Student: The target is a lipoprotein SmpA/OmlA domain-containing protein, possibly just one domain of it.

Target sequence: MILKTGYRHLMVALLSTAFLAGCQSQQSPSSTSSQAQAPPPLKALALVPGKVEPGVGIEEVKLGQTRAEVENSLGSPDEQDANEFAKGQTYLLYHKSGIELTLQDDKVEMITIHPEIKKWSAYAGATAEGVGVTSTGKEVEEALGPADEDAPRALRYASKGIVFRFDRNREGDGSNARAESVSVVAPAKAE

Starting minibinder: MSRKEGERYFRLSLDENGKAKLEEIPPTAEEENLNKGKYSENIIEVKVIPEGNPDETFERLERHIRSLPKPTEKRIEKLEELVEELRRIVESA

In silico complex, binder last:
């Protein structure tokens, strides 16, 4: 709960200072003094149903596809990185499409889609029920039922193979928080 | 493989009781100790390079934590707390 210690910020010089040991800056030197320090909420995106299939994939790419199949469909990624923390894992980042792929041993193991945030363009595809990035927790639960694991910032449907992660802790019915990512994974047995 | 000047190695771990731990691996550690938990779901070893872009390292680390196989959300939350502690340590140097 404790936020930046209330300095509003001069934006002089150190505008880009996550790396400067918190000597910073503040983000909005003059206009932020009146508001709570909550980050701005994500805006609802007009979603296209039927493009996301839990446990299977999205319209453009499916779990289990090889890198060659992915690049045949999506072209070269905008960025790629080997995962230094997991043997045989590579990330393919399609920033212009809001698509992030995790490959394990040359096969797609996880598909993560993003709204318009940071360097991502939005992926507007949604499940058949119409939920995707920027959906509220209320909308997700109404569409898919109770999650296998319900946490303040996540609704995990392991049995269906889909996970929603939210931009803030969900309060009440979850209408205050919107999905900042959705991941499609192989389904797991519900426990 | 050689350590370059200023490279720092850290280990993030959760024990069997879910207790989170962040520790720096000293420069005198043997090479096998540096890779001891490299591919363990309960242990993450992070190399921080002085000439590198630490934001990119932290972005990759957080991506990894959120994609761990069969995690609980409670374990993810604890590991993300350790990542924030590591960020503070690195940024204070």
């Amino acid at each position: 709960m404790i936020l930046k210690t209330g300095y509003r910020h001069l934006m002089v010089a150190l505008l880009s200072t996550a790396f400067l040991a918190g000597c910073q800056s503040q983000q909005s030197p003059s206009s932020t003094s009146s508001q709570a320090q909550a980050p701005p909420p994500l805006k609802a995106l007009a979603l296209v149903p039927g493009k996301v299939e839990p446990g299977v994939g999205i319209e453009e790419v499916k779990l289990g596809q090889t890198r060659a199949e992915v690049e045949n469909s999506l072209g070269s990624p905008d960025e790629q990185d080997a995962n230094e923390f997991a043997k045989g894992q590579t990330y393919l980042l399609y920033h212009k499409s809001g698509i992030e792929l995790t490959l394990q041993d040359d096969k797609v193991e996880m598909i993560t889609i993003h709204p318009e945030i940071k360097k991502w363009s939005a992926y507007a595809g949604a499940t058949a029920e119409g939920v995707g990035v920027t959906s509220t927790g209320k909308e997700v639960e109404e569409a898919l039922g109770p999650a296998d694991e319900d946490a303040p910032r996540a609704l995990r449907y392991a049995s269906k193979g889909i996970v929603f992660r939210f931009d803030r802790n969900r309060e009440g019915d979850g209408s205050n928080a919107r999905a900042e990512s959705v991941s499609v994974v192989a389904p797991a047995k519900a426990e | 493989m050689s350590r370059k000047e200023g490279e720092r190695y850290f280990r993030l771990s959760l024990d069997e009781n879910g207790k989170a731990k962040l520790e720096e691996i000293p420069p005198t550690a043997e090479e096998e100790n540096l890779n001891k938990g490299k591919y363990s779901e309960n242990i993450i070893e992070v190399k921080v390079i002085p000439e590198g872009n630490p934001d990119e390292t932290f972005e990759r680390l957080e991506r990894h934590i959120r994609s761990l196989p069969k995690p609980t959300e409670k374990r993810i939350e604890k590991l993300e707390e350790l990542v924030e502690e590591l960020r503070r340590i690195v940024e204070s140097a």

Tutor: However plausible they seem, all the structures and binding effects here are computed, not measured.

Student: Binder Arg66, in helix 2, packs on target Arg165, and binder loop residue Pro71 grazes target Glu149 and Arg156. How do Arg66Thr and Pro71Asn alter the interaction?

Tutor: The predicted interaction is diminished, so the starting design remains the incumbent. The binder shifts, Asn71 makes a backbone hydrogen bond to target Arg156, and binder Pro69 meets target Val185. Thr66 hardly reaches Arg165, and that lost packing may outweigh the gains.

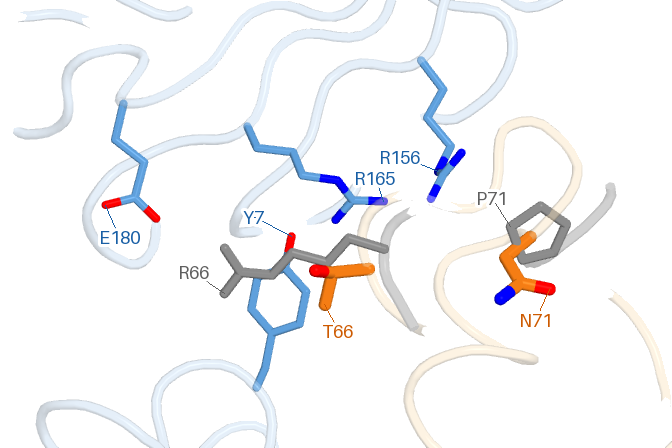
Arg66Thr and Pro71Asn near target Arg156 and Arg165, with old side chains gray, new ones orange and target residues blue. Dashes in these pictures mark polar contacts in a single prediction; the discussion ignores those that don't recur across predictions.

Student: Binder loop residue Tyr39 rests on target Phe85, Ala86 and Lys87. His64, in helix 2, hydrogen-bonds to target Asn83 and packs on Phe85, while Glu91, in helix 3, has no steady partner. With Tyr39Glu, His64Asp and Glu91Leu, is the binder less sticky?

Tutor: Yes, less sticky in the prediction. Asp64 hydrogen-bonds to target Asn83 and Tyr91, but Glu39 and Leu91 hold nothing. The binder moves, gaining contacts elsewhere while its Val46 and Leu61 leave Phe85. Uncovering that aromatic ring is probably costly.

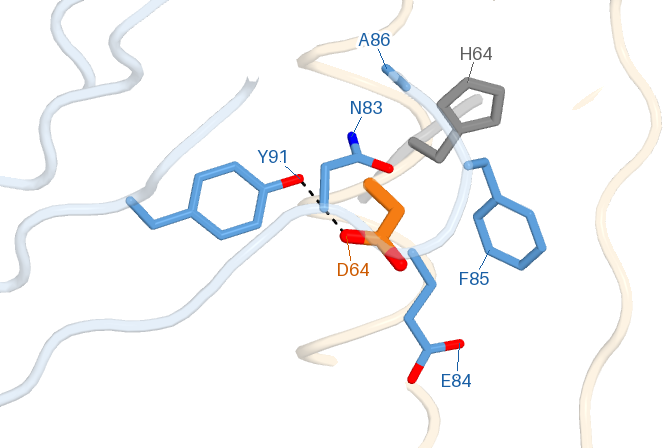
His64Asp beside target Asn83, Phe85 and Tyr91.

Student: Binder Arg60, in helix 2, forms a salt bridge with target Glu84. In the loops, Lys38 brushes target Glu84 and Phe85, and Thr72 brushes Glu149. Does a mutant with Lys38Trp, Arg60Asn and Thr72Val at least match the incumbent?

Tutor: No, it is predicted to fall far short. No reliable pose emerges, so new contacts can't be read. Removing positive charges beside Glu84 is one possible cause.

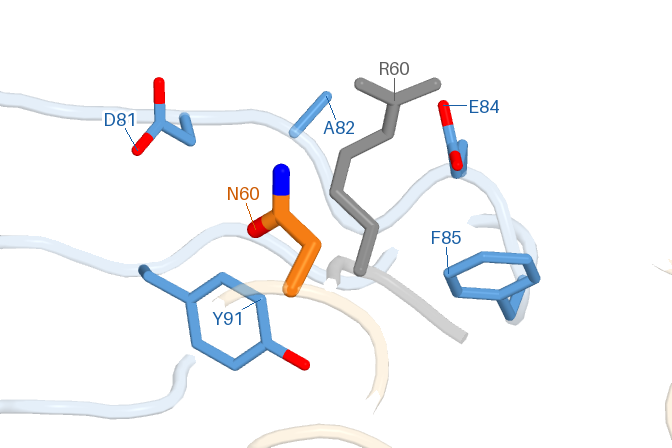
Arg60Asn near target Asp81, Glu84 and Phe85.

Student: Binder Tyr39 covers the target's Phe85 loop, Asp55 in helix 2 has no steady contact, and Lys74 in helix 3 skims target Glu149. Do Tyr39Glu, Asp55Ile and Lys74Arg leave binding unchanged?

Tutor: No, predicted binding goes down, with a different pose. Glu39 and Ile55 find no partner, and Arg74 only skims target Ala151. Both mutants carrying Glu39 lose the loop contact, suggesting a carboxylate can't replace the ring's broad surface.

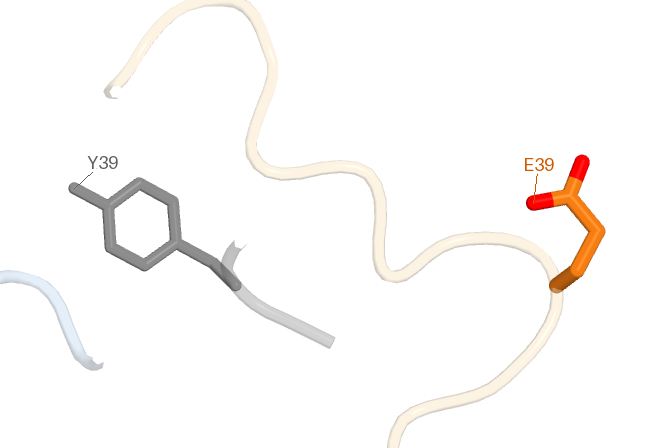
Tyr39Glu, with the old binder laid onto the new pose.

Student: Consider Arg60Tyr and Pro71Ile, where binder Arg60 pairs with target Glu84 and Pro71 grazes Glu149 and Arg156. Do they raise, lower or preserve binding?

Tutor: They lower predicted binding sharply, leaving no trustworthy pose. Position 60 again loses its charge near acidic residues, though Ile71 could share the blame.

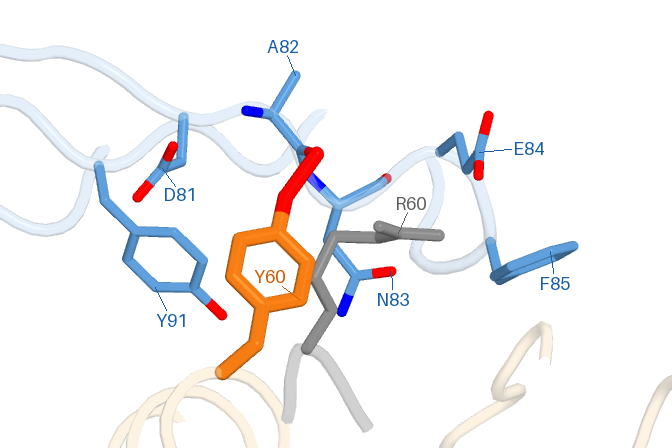
Arg60Tyr near target Asp81, Glu84 and Phe85.

Student: Binder Ser67, in helix 2, packs on target Met110, while Leu68 and Lys70 in the next loop lack steady contacts. What do Ser67Thr, Leu68Gln and Lys70Asp do to the interaction?

Tutor: The modelled interaction is enhanced, and this becomes the incumbent. In a shifted pose, Thr67 keeps Met110 and both packs on and hydrogen-bonds to target Tyr91. Gln68 hydrogen-bonds to target Gln89, while Asp70 stays free. Threonine's methyl and hydroxyl plausibly suit this partly greasy, partly polar strand surface, though no swap is tested alone.

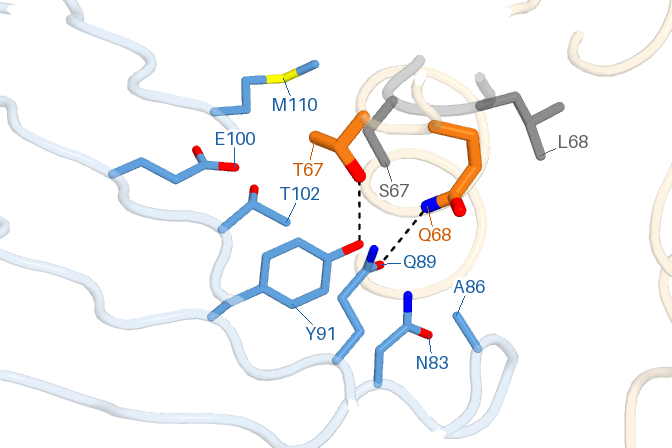
Ser67Thr and Leu68Gln by target Gln89, Tyr91 and Met110.

Student: Binder Arg63, in helix 2, lies on target Tyr91 and Leu93 and pairs with Glu100. Glu73, in helix 3, contacts target Glu149, Ala151 and Ala154 and bridges to Arg156 and Arg165. Do Arg63Lys and Glu73Leu make the binder less sticky?

Tutor: Yes, far less sticky by prediction, and posed differently. Lys63 keeps Tyr91 and Glu100 but loses Leu93. Leu73 retains a backbone hydrogen bond to Glu149 and packs nearby, but cannot form salt bridges. Those two target arginines likely need an acidic partner.

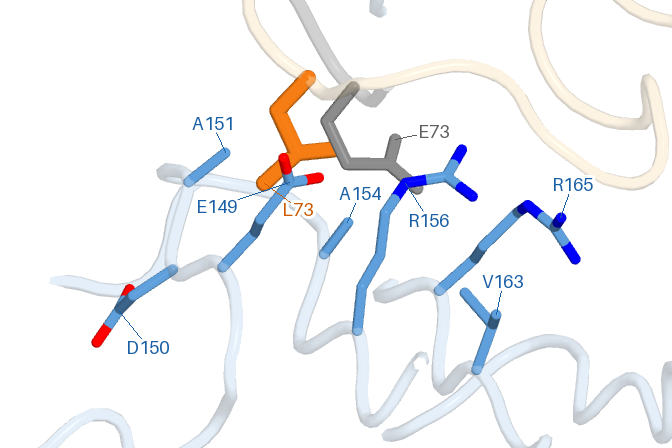
Glu73Leu among target Glu149, Arg156 and Arg165.

Student: Binder Arg60 still pairs with target Glu84, and Pro71 just touches Arg156. Do Arg60Lys and Pro71His reach the incumbent's level?

Tutor: Yes, they are predicted to surpass it, and both carry forward. The binder shifts, His71 makes a backbone hydrogen bond to Arg156, and Pro69 packs on target Glu109. Lys60 only brushes target Asp81, Glu84 and Phe85, so the salt bridge is dispensable here. Replacing proline may help the loop settle, although Asn71 made that bond in a mutant that fared worse.

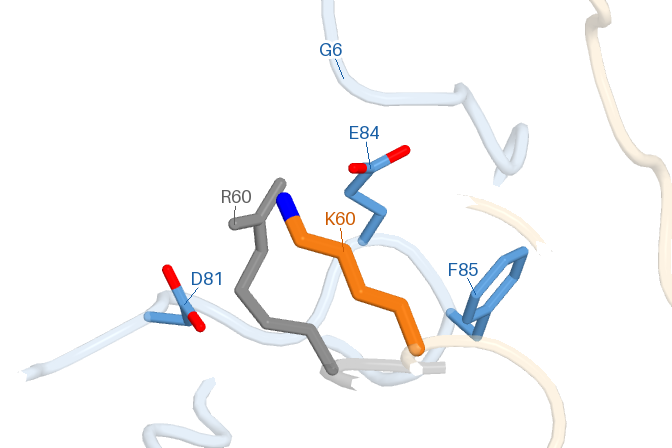
Arg60Lys near target Asp81, Glu84 and Phe85.

Student: Binder Glu45, in strand 3, grazes target Phe85. In helix 2, Glu59 grazes target Lys119, and Lys60 brushes Asp81, Glu84 and Phe85. Is binding unchanged with Glu45Tyr, Glu59Asp and Lys60Asp?

Tutor: No, computed binding drops steeply and the pose changes. Tyr45 and Asp60 scarcely meet Phe85, and Asp59 loses its contact. Asp81 and Glu84 may repel Asp60, consistent with the poor showing of every mutant lacking a positive charge there.

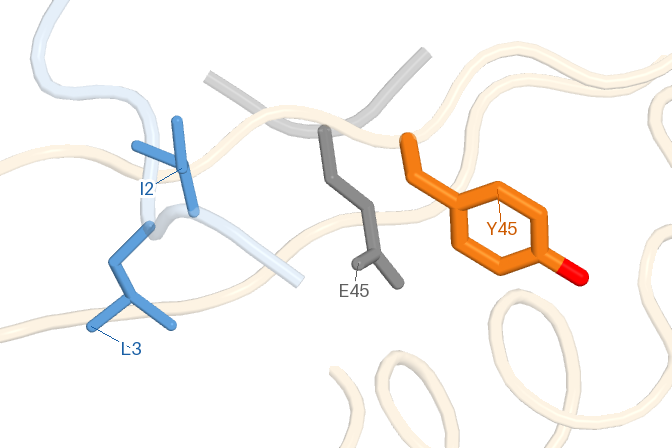
Glu45Tyr with target Ile2 and Leu3.

Student: Take Ile44Arg and Glu45Gln in strand 3, where binder Ile44 packs on target Phe85 and Glu45 grazes it. Is binding raised, lowered or preserved?

Tutor: Lowered, the prediction says. Gln45 still grazes Phe85, but Arg44 loses it as the binder shifts, though Lys60 gains packing on target Asp81. The ring probably prefers a compact hydrophobic neighbor.

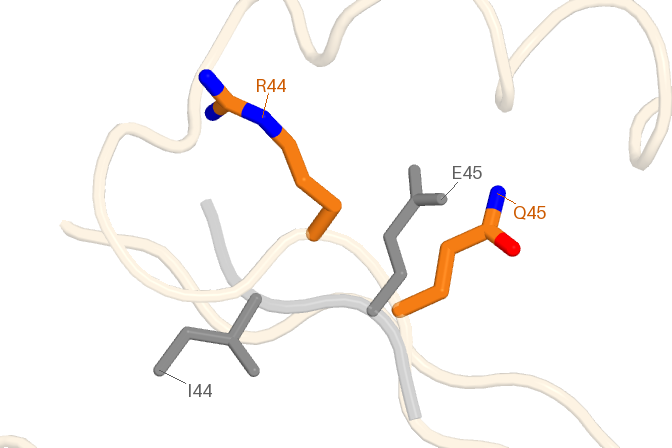
Ile44Arg and Glu45Gln, with the old binder laid onto the new pose.

Student: Binder Glu56 and Glu62, in helix 2, have no steady partners. How do Glu56Lys and Glu62Leu affect the interaction?

Tutor: The predicted interaction is essentially unaltered, so the incumbent stays. Lys56 bridges to target Glu79 but sits near the like-charged Lys119, and Leu62 holds nothing. With the shift, binder Arg66 loses a salt bridge that the incumbent makes to target Glu180. Gains and losses may cancel.

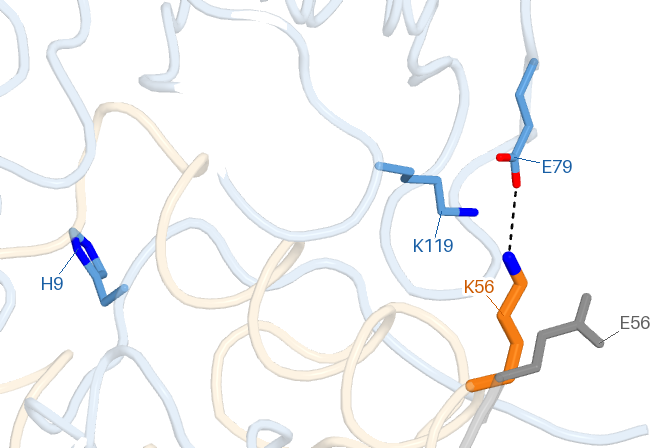
Glu56Lys near target Glu79 and Lys119.

Student: Binder Lys47 in strand 3 and Glu51 in a loop are unengaged, while Arg63 contacts target Tyr91, Leu93 and Glu100. Is the binder less sticky with Lys47Leu, Glu51Gln and Arg63Asn?

Tutor: Yes, it is expected to be less sticky. Leu47 and Gln51 stay unengaged, and Asn63 only skims Tyr91. Binder Pro69 gains target Met110 and Val185, while Arg66 loses Glu180. Asparagine seems to lack both the reach and the charge needed.

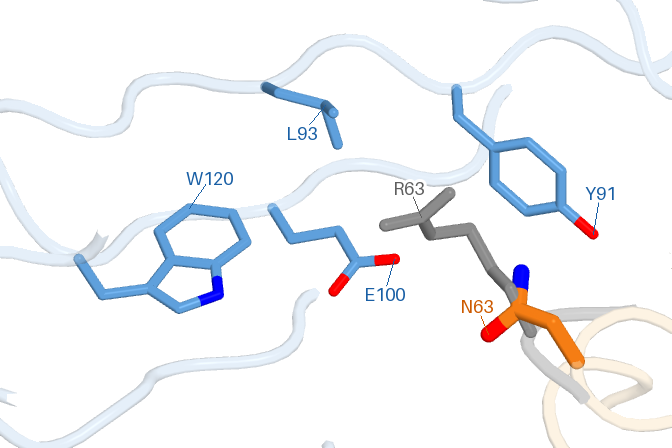
Arg63Asn near target Tyr91, Leu93 and Glu100.

Student: Binder Val48, in strand 3, has no steady contact, and Arg63 has those same target partners. Do Val48Ile and Arg63Tyr hold the incumbent's level?

Tutor: No, the modelled binding falls short. Ile48 adds no contact. Tyr63 packs on Tyr91 and hydrogen-bonds to Glu100, but Leu93 is lost, as are binder Thr67's packing and Arg66's salt bridge. Arginine's combination of length and charge appears hard to replace.

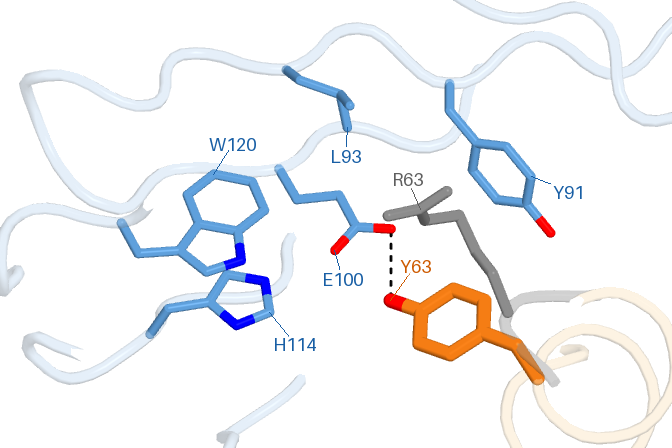
Arg63Tyr near target Tyr91, Leu93 and Glu100.

Student: Binder Arg66 pairs with target Glu180, and Thr67 packs on target Tyr91 and Met110, hydrogen-bonding to the former. Do Arg66Ser and Thr67Ile leave binding as it is?

Tutor: No, predicted binding falls a long way, with no dependable pose. Isoleucine lacks threonine's hydroxyl and serine lacks arginine's reach, so either could be responsible.

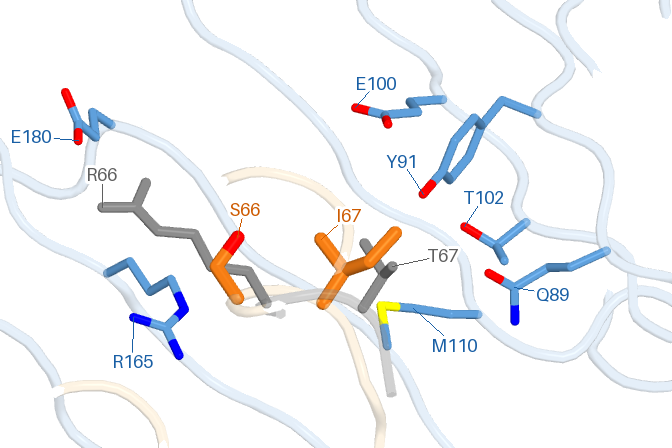
Arg66Ser and Thr67Ile near target Tyr91, Met110 and Glu180.

Student: Consider Glu45Asp and Glu56Lys, where binder Glu45 grazes target Phe85 and Glu56 is free. Does binding rise, fall or hold?

Tutor: It roughly holds in the prediction, and neither swap is kept. Asp45 still grazes Phe85, and binder Lys60 settles on target Asp81. Lys56 again lies near both Glu79 and Lys119 of the target, where attraction and repulsion may balance.

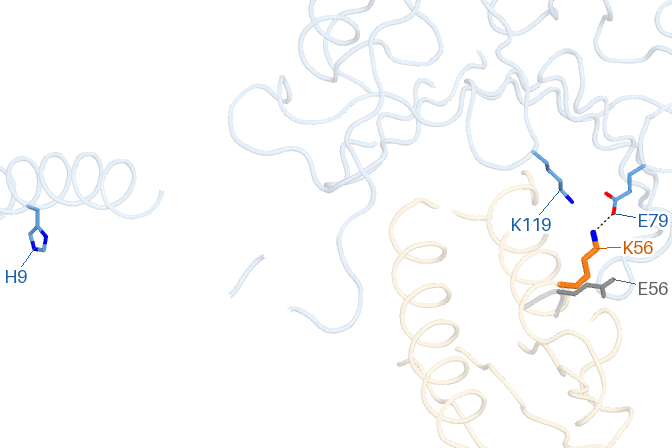
Glu56Lys near target Glu79 and Lys119.

Student: Binder Glu30 in helix 1 and Pro54 in helix 2 have no steady contacts, and Arg66 pairs with target Glu180. How do Glu30Tyr, Pro54Leu and Arg66Tyr change the interaction?

Tutor: The computed interaction is enhanced, making this the incumbent. Tyr66 trades the salt bridge for packing on target Arg165, and binder Pro69 gains target Met110 in the shifted pose. An aromatic ring suits arginine's flat, charged group, and may supply bulk that threonine and serine lacked. Tyr30 and Leu54 stay off the target but could contribute indirectly.

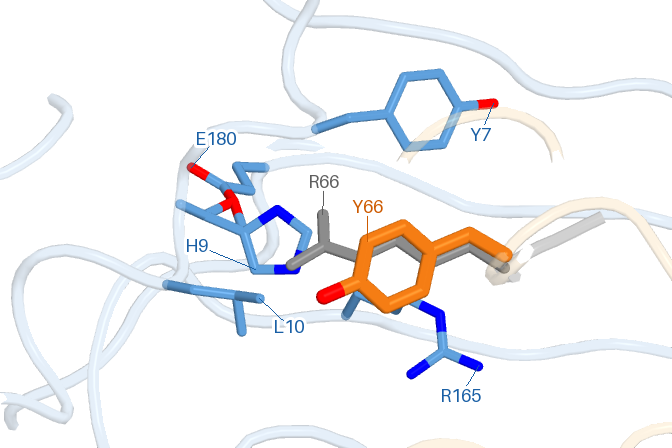
Arg66Tyr near target Arg165 and Glu180.

Student: Binder Glu62 now brushes target Tyr7 and Arg8, His71 has its backbone bond to Arg156, and Ser92 in helix 3 is free. Do Glu62Leu, His71Leu and Ser92Ala cost any stickiness?

Tutor: No, it is predicted to be about equally sticky, and the incumbent stands. Leu62 and Ala92 hold nothing, Leu71 only grazes Arg156, and binder Pro69 and Glu73 lose some packing. The contacts don't explain why this is tolerated.

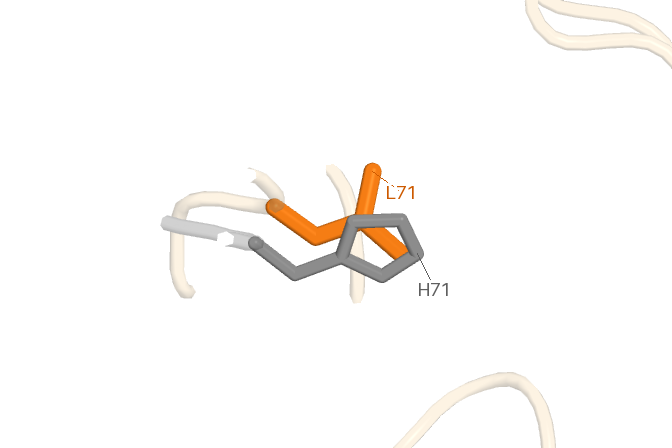
His71Leu, with no target residue close enough to draw.

Student: Binder Val46 in strand 3 and Leu61 in helix 2 pack on target Phe85, while Arg87 in helix 3 sits near the like-charged target Arg8. Are Val46Ile, Leu61Met and Arg87Phe at least as good as the incumbent?

Tutor: No, they fall short in the prediction. The binder shifts and Phe87 packs on target Tyr7 and Leu10. Ile46 keeps Phe85, but Met61 hardly reaches it. A looser fit around that ring may outweigh the new packing.

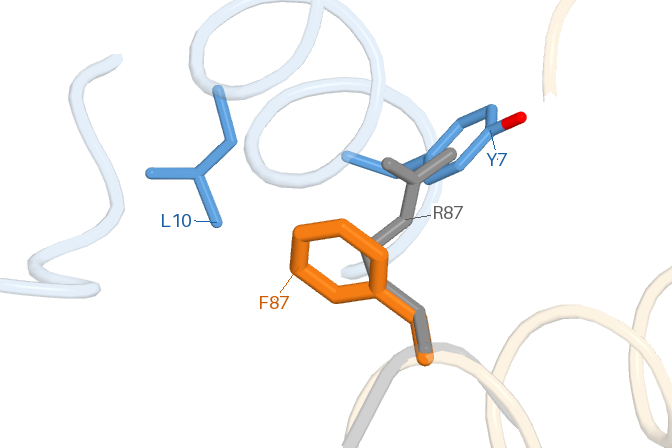
Arg87Phe near target Tyr7 and Leu10, with the old binder laid onto the new pose.

Student: Which design is best overall?

Tutor: The one carrying Glu30Tyr, Pro54Leu, Arg60Lys, Arg66Tyr, Ser67Thr, Leu68Gln, Lys70Asp and Pro71His. It is predicted to bind far better than the start, with a confidently modelled interface.

Final sequence: MSRKEGERYFRLSLDENGKAKLEEIPPTAYEENLNKGKYSENIIEVKVIPEGNLDETFEKLERHIYTQPDHTEKRIEKLEELVEELRRIVESA

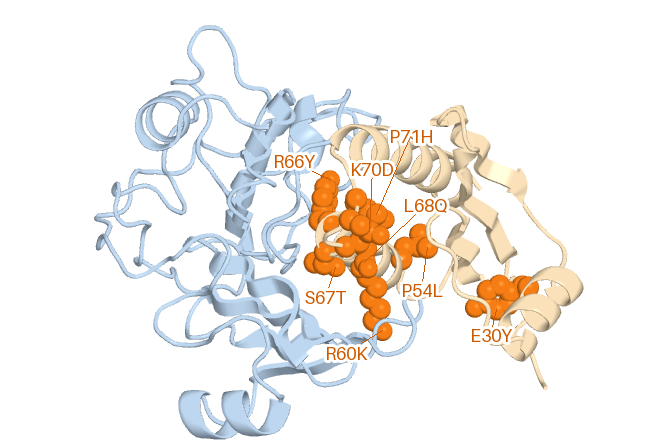
The final complex, with the target pale blue, the binder pale orange and side chains that differ from the start as orange spheres.

Student: What does this target want from a binder?

Tutor: The predictions favor enclosing target Phe85 with aromatic and hydrophobic side chains: binder Tyr39, Ile44, Val46, Leu61 and His64, which also hydrogen-bonds to target Asn83. Along the target's strands, they favor Arg63 for Tyr91, Leu93 and Glu100, a small hydroxyl-bearing Thr67 for Tyr91 and Met110, and polar Gln68 for Gln89. The target's Arg156 and Arg165 suit acidic Glu73, with aromatic Tyr66 against Arg165. Binder position 60 seems to prefer a positive charge, while His71 appears replaceable.

Since the swaps came in groups, each preference is an inference. The predictions argue against charged residues at binder positions 39 and 44, acids at 60 and 64, small side chains at 66, replacing Arg63, and removing the charge at 73.